# Antibody Fv variants against a DUF3781 protein

The starting design is an antibody Fv that sits across helices, strands and loops of a DUF3781 domain-containing protein from Lactobacillaceae. All structures and binding effects here are computed, not measured.

Target sequence: MPANPELLASIKNQVCYTDLVYQRVNKKLKVDFSRSEIEKLVQDILSDDQTTVEKQGKNYYVSGLAYSTRLTINSFNFRLIAADRL

Starting design: VH: QVQLQQSGPRLVRPSQTLSLTCAISGDSVSSSSAAWSWIRQSPSRGLEWLGRTYYSAEWTDDYAVSVKSRITVNPDTSRNQFTLQLNSVTPEDTALYYCARERRTDLIKGLYIDYWGQGTLVTVSS VL: QSALTQPASVSGSPGQSITISCTGTSSDGASTGFVSWYQQHPDKAPKVLLYEVSKRPSGVSSRFSGSKSGNTASLTISGLQAEDQADYHCSSGGLFAPTVFGGGTKLTVL

The two are predicted to dock like this:
């Protein structure tokens, strides 16, 4: 589906993290990344020109095609909920 | 200097299991910065990545969809090697097989192959 | 069918520059986001030329450069030399997905 670059930029500027999400991201992606590495991954996905976003219910679902990763971000408070392999 | 030395049979009969071994020197199979993969090459298919195993908090495997039902890649930390098992082979599995080290980049998201084994030509025929 | 499309062959004369493209398809989610390039001479294992689109490992000549635009990565070889005659493969992958290879490009140096 078409990208929405203005929405992606808004999400990029507002995305935030709870303490528990870092462990969840590592578990889901089967890696052992530091907090700063996870935050960089999220920022890079949101900046990529192949990334798309779709809102379903309370969440944005961000598909980072170049990264084979989907982000789930709460659309109200912009908390990262999950990262999943595509 | 990292070196990957392959061993295994060159002829396998249809329906049997192809088994190859890759011995590692100059690195550890459990290194957190590497993944260990098998790749094959044939005139009709070119280079075809088959799968990898790596250690990051736990052992994890990824396999190509085309072989996922038949493939296992196993690490052996005591011998510092990893193996390929490909079940139920057919003549279409005839190829030159390489083991490889996939190295993580300075960025967390990329892999590239920096060392290749010498190659083992495996023929599947009656 | 390869998820990454390369031209089957390219040619050039010594001293010239040539470019080999590598384009991801939109139908399977494959992409050129973290493309690496490999050179393969006959009867030898491939050797990495570039990773992360444009980075060169130690020991690789600066005549090899890479770029990306949209879903297409490019390998450029400047100052073409006879020993550059080889097969060239692009690849995309990382810890989050299976690795894929392009179909390969045969470079002929005239």

Numbering is sequential along each chain. Binder residues are marked VH or VL, and all others belong to the target.

VL Phe96 rests against Leu29, Val31, Phe33 and Leu41. In CDR-H3, VH Ile108 meets Phe33 and Glu37, while VH Lys109 joins VL Phe34 against Tyr67. Arg85 forms a salt bridge with VH Asp62 and hydrogen bonds with VH Tyr54 and the VL Leu95 backbone. VH Ser56 hydrogen-bonds to the Asp32 backbone, and VL Asn71 to Gln50. VH Thr60 touches Lys30, and VL Ser31 touches Ala66.

1. Glycine in place of VH Tyr54 is predicted to be harmless, with no clear gain. This CDR-H2 position loses its hydrogen bond to Arg85, while VH Glu58 gains packing and a salt bridge with Lys30. One interaction may offset the other. The starting design remains the current lead.

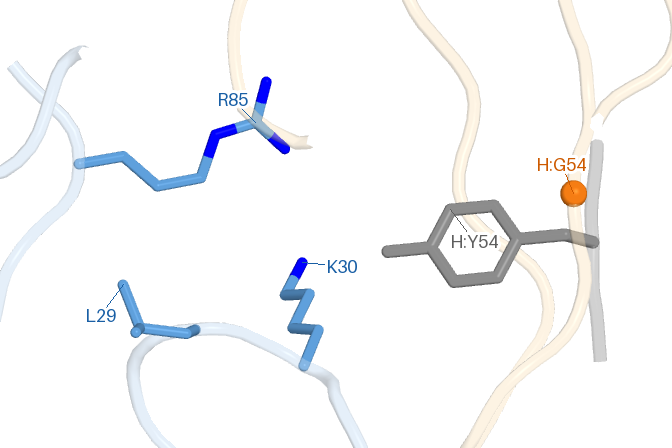
Glycine in place of VH Tyr54, with the old side chain gray, the new residue orange, and target Leu29, Lys30 and Arg85 blue. Here and below, any dashes link polar atoms that lie close in one sampled model; the description keeps to bonds found in a majority of the models.

2. Isoleucine in place of VL Thr32 is expected to enhance affinity. The threonine in CDR-L1 has no stable contact, and isoleucine only grazes Gln50. Elsewhere, VH Leu107 settles against Phe33, Glu37 and Leu41, while VH Thr60 leaves Lys30, VH Ile108 leaves Glu37 and VH Lys109 leaves Tyr67. The benefit may therefore come indirectly, through a shift in fit. This variant becomes the current lead.

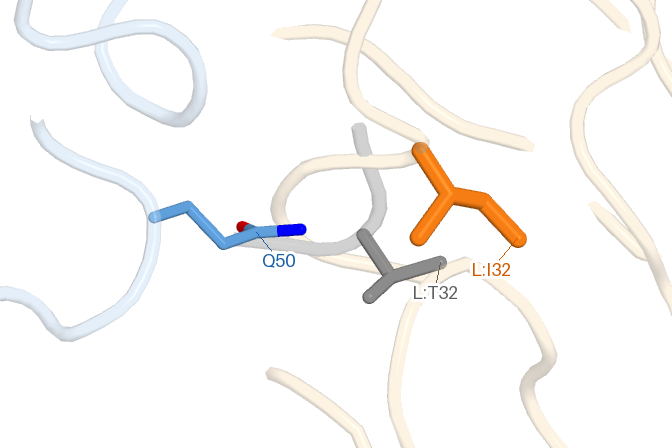
Isoleucine in place of VL Thr32, beside target Gln50.

3. Arginine in place of VL Gly33 is predicted to destabilize the complex severely. Glycine lies just within reach of Gln50 and Ala66, whereas the variant cannot be placed reliably on the target. A long, charged side chain may be hard to accommodate here, or the loop may need glycine's backbone freedom. The swap is dropped.

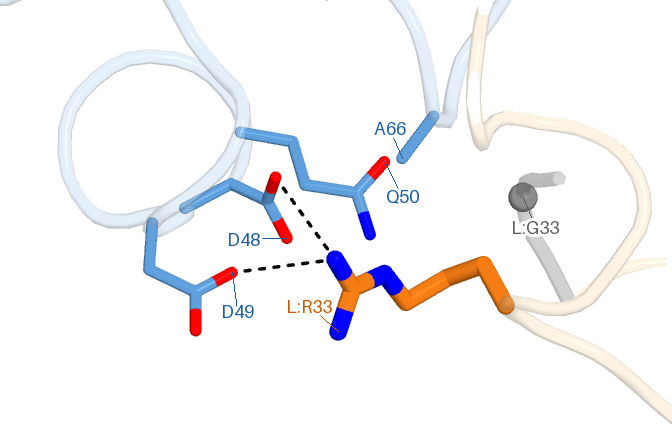
Arginine in place of VL Gly33, with target Asp48, Asp49, Gln50 and Ala66.

4. With phenylalanine in place of VH Tyr54 and arginine in place of VH Ser56, predicted affinity is lower. Phenylalanine lacks tyrosine's hydroxyl and loses the bond to Arg85. Arginine trades serine's bond to the Asp32 backbone for contact with Val31. Losing both polar links may be costly, but the swaps' effects cannot be separated. Neither is kept.

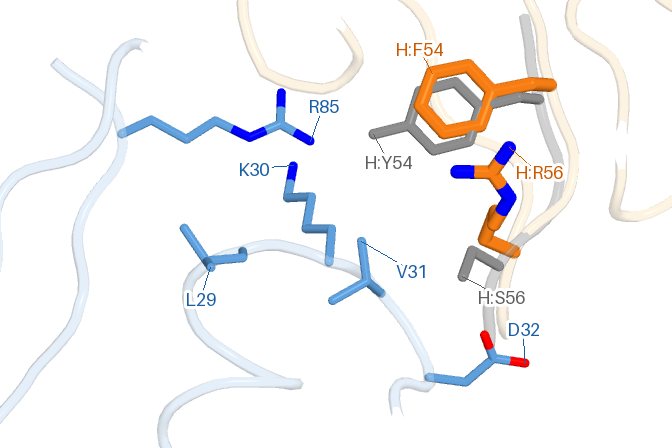
Phenylalanine in place of VH Tyr54 and arginine in place of VH Ser56, with target Val31, Asp32 and Arg85.

5. Tryptophan in place of VL Gly29, together with glutamate in place of VL Phe96, has a strongly negative predicted effect. In the current lead, the glycine makes no lasting contact, while the phenylalanine in CDR-L3 lies against Leu29, Val31 and Arg85. The variant has no dependable pose. A carboxylate probably suits that largely nonpolar patch poorly, though tryptophan could also be responsible. Both are discarded.

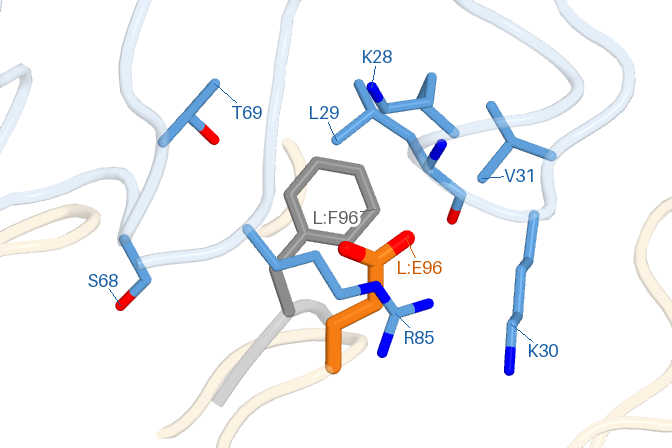
Glutamate in place of VL Phe96, overlaid on the earlier pose near target Leu29, Val31 and Arg85.

6. Phenylalanine in place of VL Gly29 is predicted to be very harmful. The binding arrangement becomes uncertain even though glycine has no steady contact to lose, so contacts do not explain the result. A bulky ring may distort CDR-L1, which could also apply to the preceding tryptophan. Glycine stays.

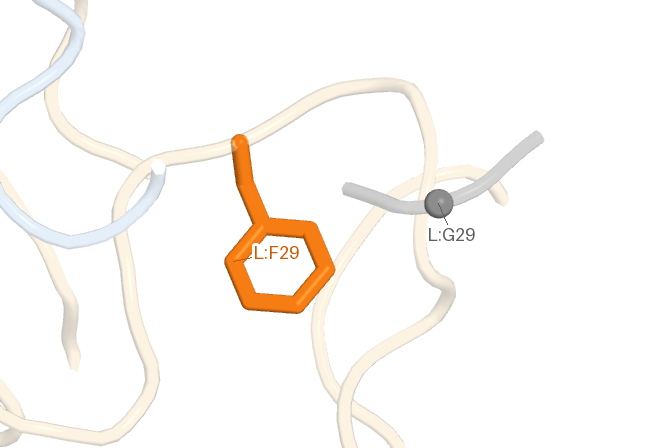
Phenylalanine in place of VL Gly29, overlaid on the earlier pose, with no target residue close enough to draw.

7. Tyrosine in place of VL Phe96 is expected to reduce affinity sharply. The original ring fits against Leu29, Val31 and Arg85, and adding just a hydroxyl leaves no trustworthy model of the complex. The site seems intolerant of polar groups, a reading consistent with the glutamate variant. Phenylalanine is retained.

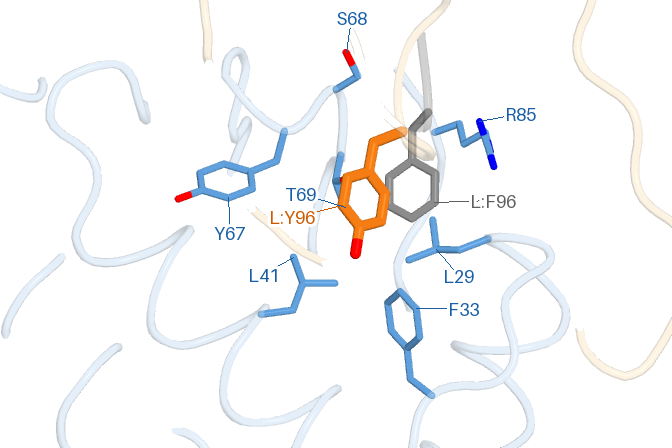
Tyrosine in place of VL Phe96, among target Leu29, Phe33, Leu41, Tyr67 and Arg85.

8. Leucine in place of VH Ile108 and serine in place of VL Phe34 are together predicted to destabilize the complex greatly. In the current lead, isoleucine contacts Leu41 and Tyr67, and phenylalanine contacts Ala66 and Tyr67. No reliable placement emerges afterward. Altered branching and a missing ring may undo the packing around Tyr67, but neither swap can be blamed alone. The current lead stands.

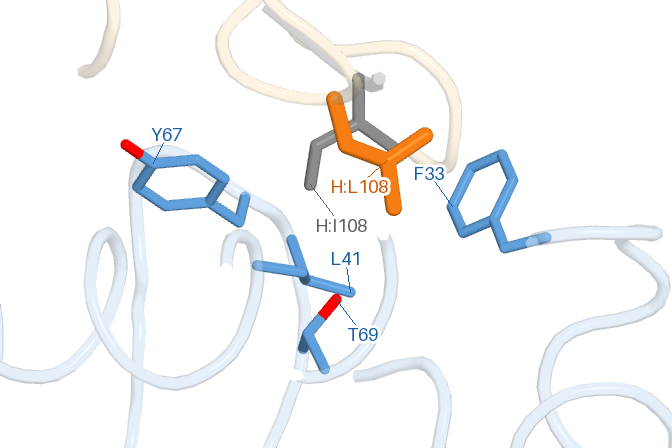
Leucine in place of VH Ile108, with target Phe33, Leu41, Tyr67 and Thr69.

9. Tyrosine in place of VH Ser56 leaves predicted affinity about the same. The hydrogen bond to the Asp32 backbone gives way to packing against Val31, apparently an even exchange of polar for nonpolar contact. The swap is not carried forward.

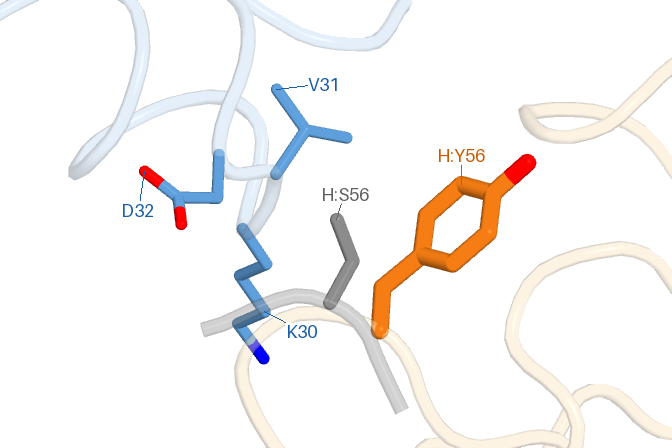
Tyrosine in place of VH Ser56, beside target Lys30, Val31 and Asp32.

10. With leucine in place of both VH Ser56 and VH Lys109, predicted affinity is much higher. VH Leu56 exchanges the Asp32 backbone bond for contact with Val31. The lysine sits near Lys40, another positive charge, whereas VH Leu109 nestles against Phe33, Leu41 and Tyr67. Relieving repulsion while covering nonpolar surface is a plausible explanation, although neither swap is tested alone. Meanwhile, VH Leu107 withdraws from Phe33, Glu37 and Leu41, VH Ala57 reaches Val31, VH Ile108 regains Glu37, and the VL Ile32 backbone hydrogen-bonds to Gln50. This variant becomes the current lead.

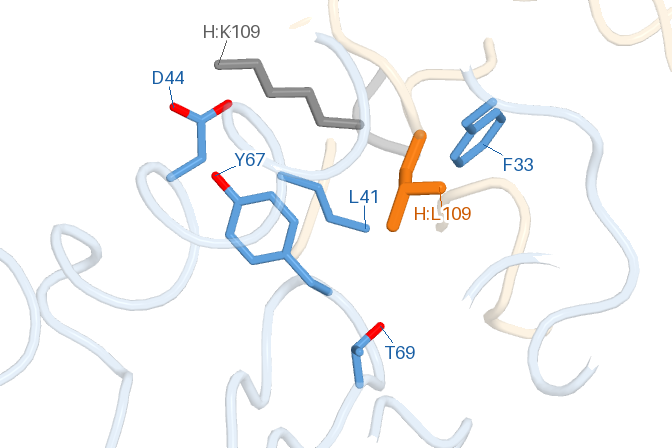
Leucine in place of VH Lys109, with target Phe33, Leu41, Asp44 and Tyr67.

11. Serine in place of VH Leu107 is predicted to be helpful. By now the leucine only brushes Lys40, and serine makes similarly faint contact with Asp44. These contacts explain little, but a small polar residue may suit the charged surroundings better than an underused hydrophobic one. The swap joins the current lead.

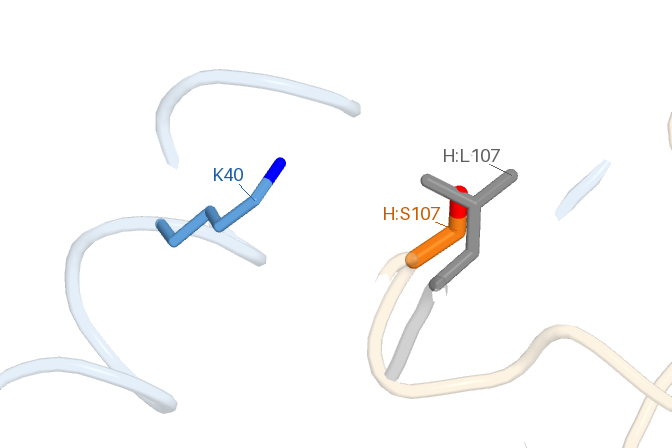
Serine in place of VH Leu107, near target Lys40.

12. For glutamate in place of VH Tyr54, the predicted effect is strongly negative. Tyrosine lightly touches Arg85, while glutamate finds no stable partner. Arg85 also loses its salt bridge with VH Asp62 and its hydrogen bond with the VL Phe96 backbone, although VL Ser31 gains contacts with Gln50 and Leu65. Since glycine is tolerated here in the starting design, the likelier problem is added negative charge disturbing the Arg85 network, rather than loss of the ring. Tyrosine stays.

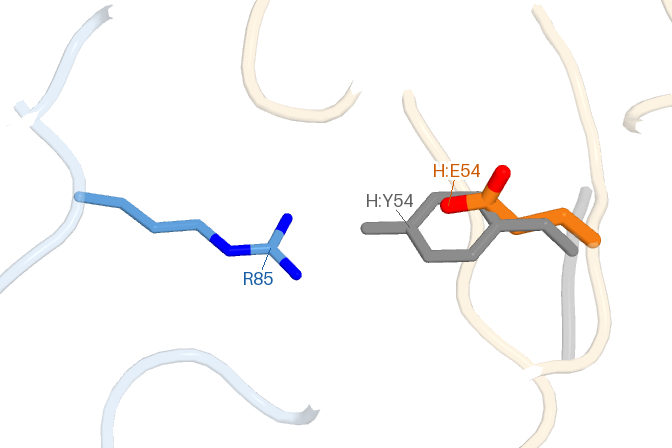
Glutamate in place of VH Tyr54, with target Arg85.

13. Valine in place of VH Leu109 is predicted to be neutral. It covers the same Phe33, Leu41 and Tyr67, while VH Ile108 loses Leu41 and VL Ser31 gains a hydrogen bond to Gln50. The patch appears to accept either aliphatic side chain. The current lead keeps leucine.

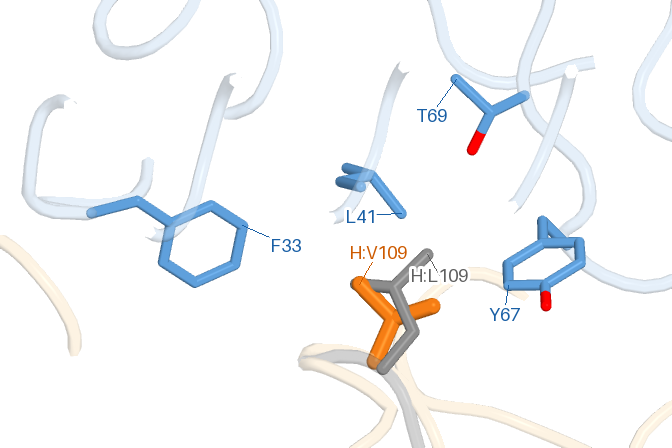
Valine in place of VH Leu109, with target Phe33, Leu41, Tyr67 and Thr69.

14. Methionine in place of VL Phe34 is expected to reduce affinity. Phenylalanine leans on Tyr67, but methionine holds no consistent contact, and the VL Ile32 backbone bond to Gln50 disappears. A flat, rigid ring probably supports Tyr67 better than a flexible chain does. The swap is set aside.

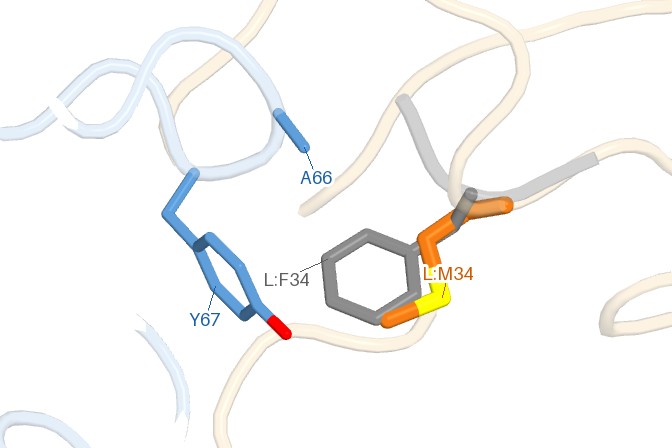
Methionine in place of VL Phe34, beside target Ala66 and Tyr67.

15. Leucine in place of VL Ser31 makes little difference to predicted affinity. Serine skims Gln50 and Leu65. Leucine bonds to Gln50 through its backbone as VL Ile32 loses the equivalent bond, so the interaction seems simply to move along the loop. The current lead is unchanged.

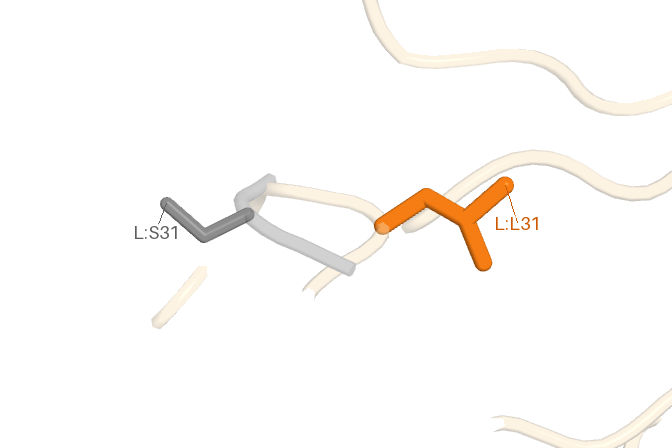
Leucine in place of VL Ser31, with the old binder laid onto the new pose and no target residue close enough to draw.

16. Glycine in place of VL Ser31, combined with arginine in place of VL Gly33, is predicted to be harmful. VL Gly31 retains a faint contact with Gln50 but none with Leu65. Arginine lies against Tyr67, where the former glycine only grazes Ala66, and the VL Ile32 backbone bond to Gln50 is lost. Arginine may again strain the loop. The penalty is milder than in variant 3, but both the accompanying swap and the current lead differ. Neither swap is adopted.

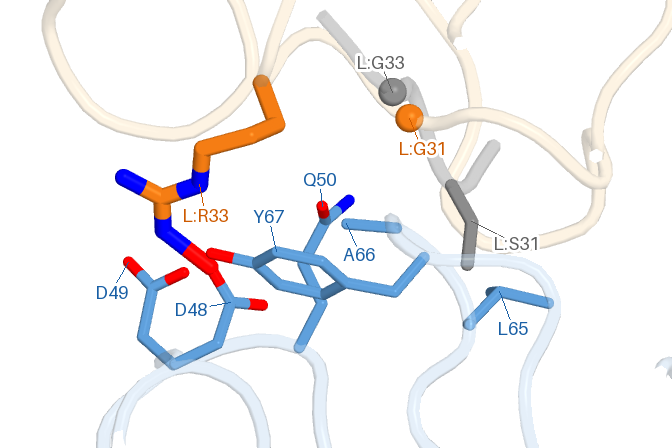
Glycine in place of VL Ser31 and arginine in place of VL Gly33, with target Gln50, Leu65, Ala66 and Tyr67.

17. Arginine in place of VH Leu109 is predicted to destabilize the complex severely. It keeps contact with Tyr67 and hydrogen-bonds to the Ala66 backbone, but abandons Phe33 and Leu41. VL Ser31 gains Ala66, and VL Asn71 replaces VL Ile32 in bonding to Gln50. As with the earlier lysine, a positive side chain seems a poor match for this hydrophobic patch. Leucine is retained.

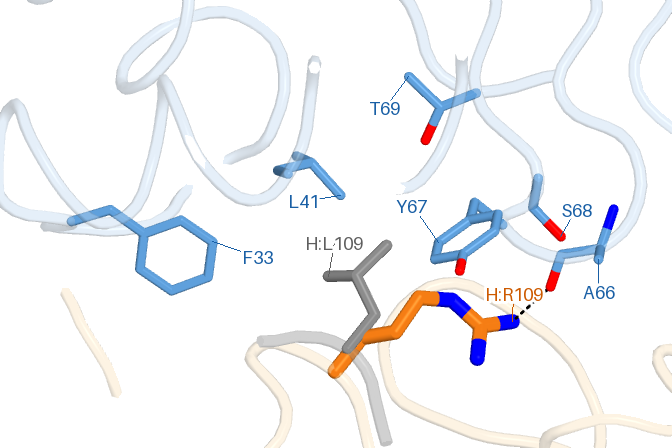
Arginine in place of VH Leu109, with target Phe33, Leu41, Ala66 and Tyr67.

The best design overall is variant 11, with much higher predicted affinity than the start and a confidently modelled interface. It carries isoleucine in place of VL Thr32, leucine in place of both VH Ser56 and VH Lys109, and serine in place of VH Leu107.

Final design: VH: QVQLQQSGPRLVRPSQTLSLTCAISGDSVSSSSAAWSWIRQSPSRGLEWLGRTYYLAEWTDDYAVSVKSRITVNPDTSRNQFTLQLNSVTPEDTALYYCARERRTDSILGLYIDYWGQGTLVTVSS VL: QSALTQPASVSGSPGQSITISCTGTSSDGASIGFVSWYQQHPDKAPKVLLYEVSKRPSGVSSRFSGSKSGNTASLTISGLQAEDQADYHCSSGGLFAPTVFGGGTKLTVL

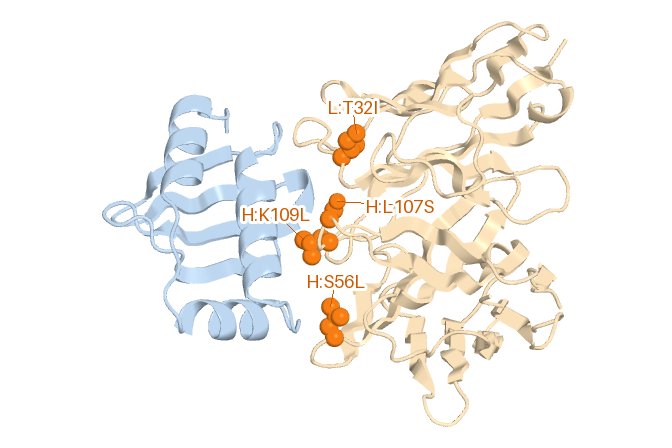
The whole final complex, with the target pale blue, the binder pale orange and side chains that differ from the start as orange spheres.

The predictions favor a binder that covers Phe33, Leu41 and Tyr67 with aliphatic side chains: isoleucine at VH 108, and leucine or valine at VH 109. They favor phenylalanine at VL 34 against Tyr67, and at VL 96 against Leu29, Val31 and Arg85. Polar links complete the interface, with VH Asp62 and the VL Phe96 backbone holding Arg85, and the VL Ile32 backbone holding Gln50. VH Leu56 and VH Ala57 cover Val31, though reaching Val31 alone brings no clear gain. Once VH 109 occupies the hydrophobic patch, serine is preferred to leucine at VH 107.

The same predictions argue against positive charge at VH 109, negative charge at VH 54, polar groups at VL 96 and loss of the ring at VL 34. They also disfavor large replacements for VL Gly29 and VL Gly33, even though those glycines make little or no contact with the target.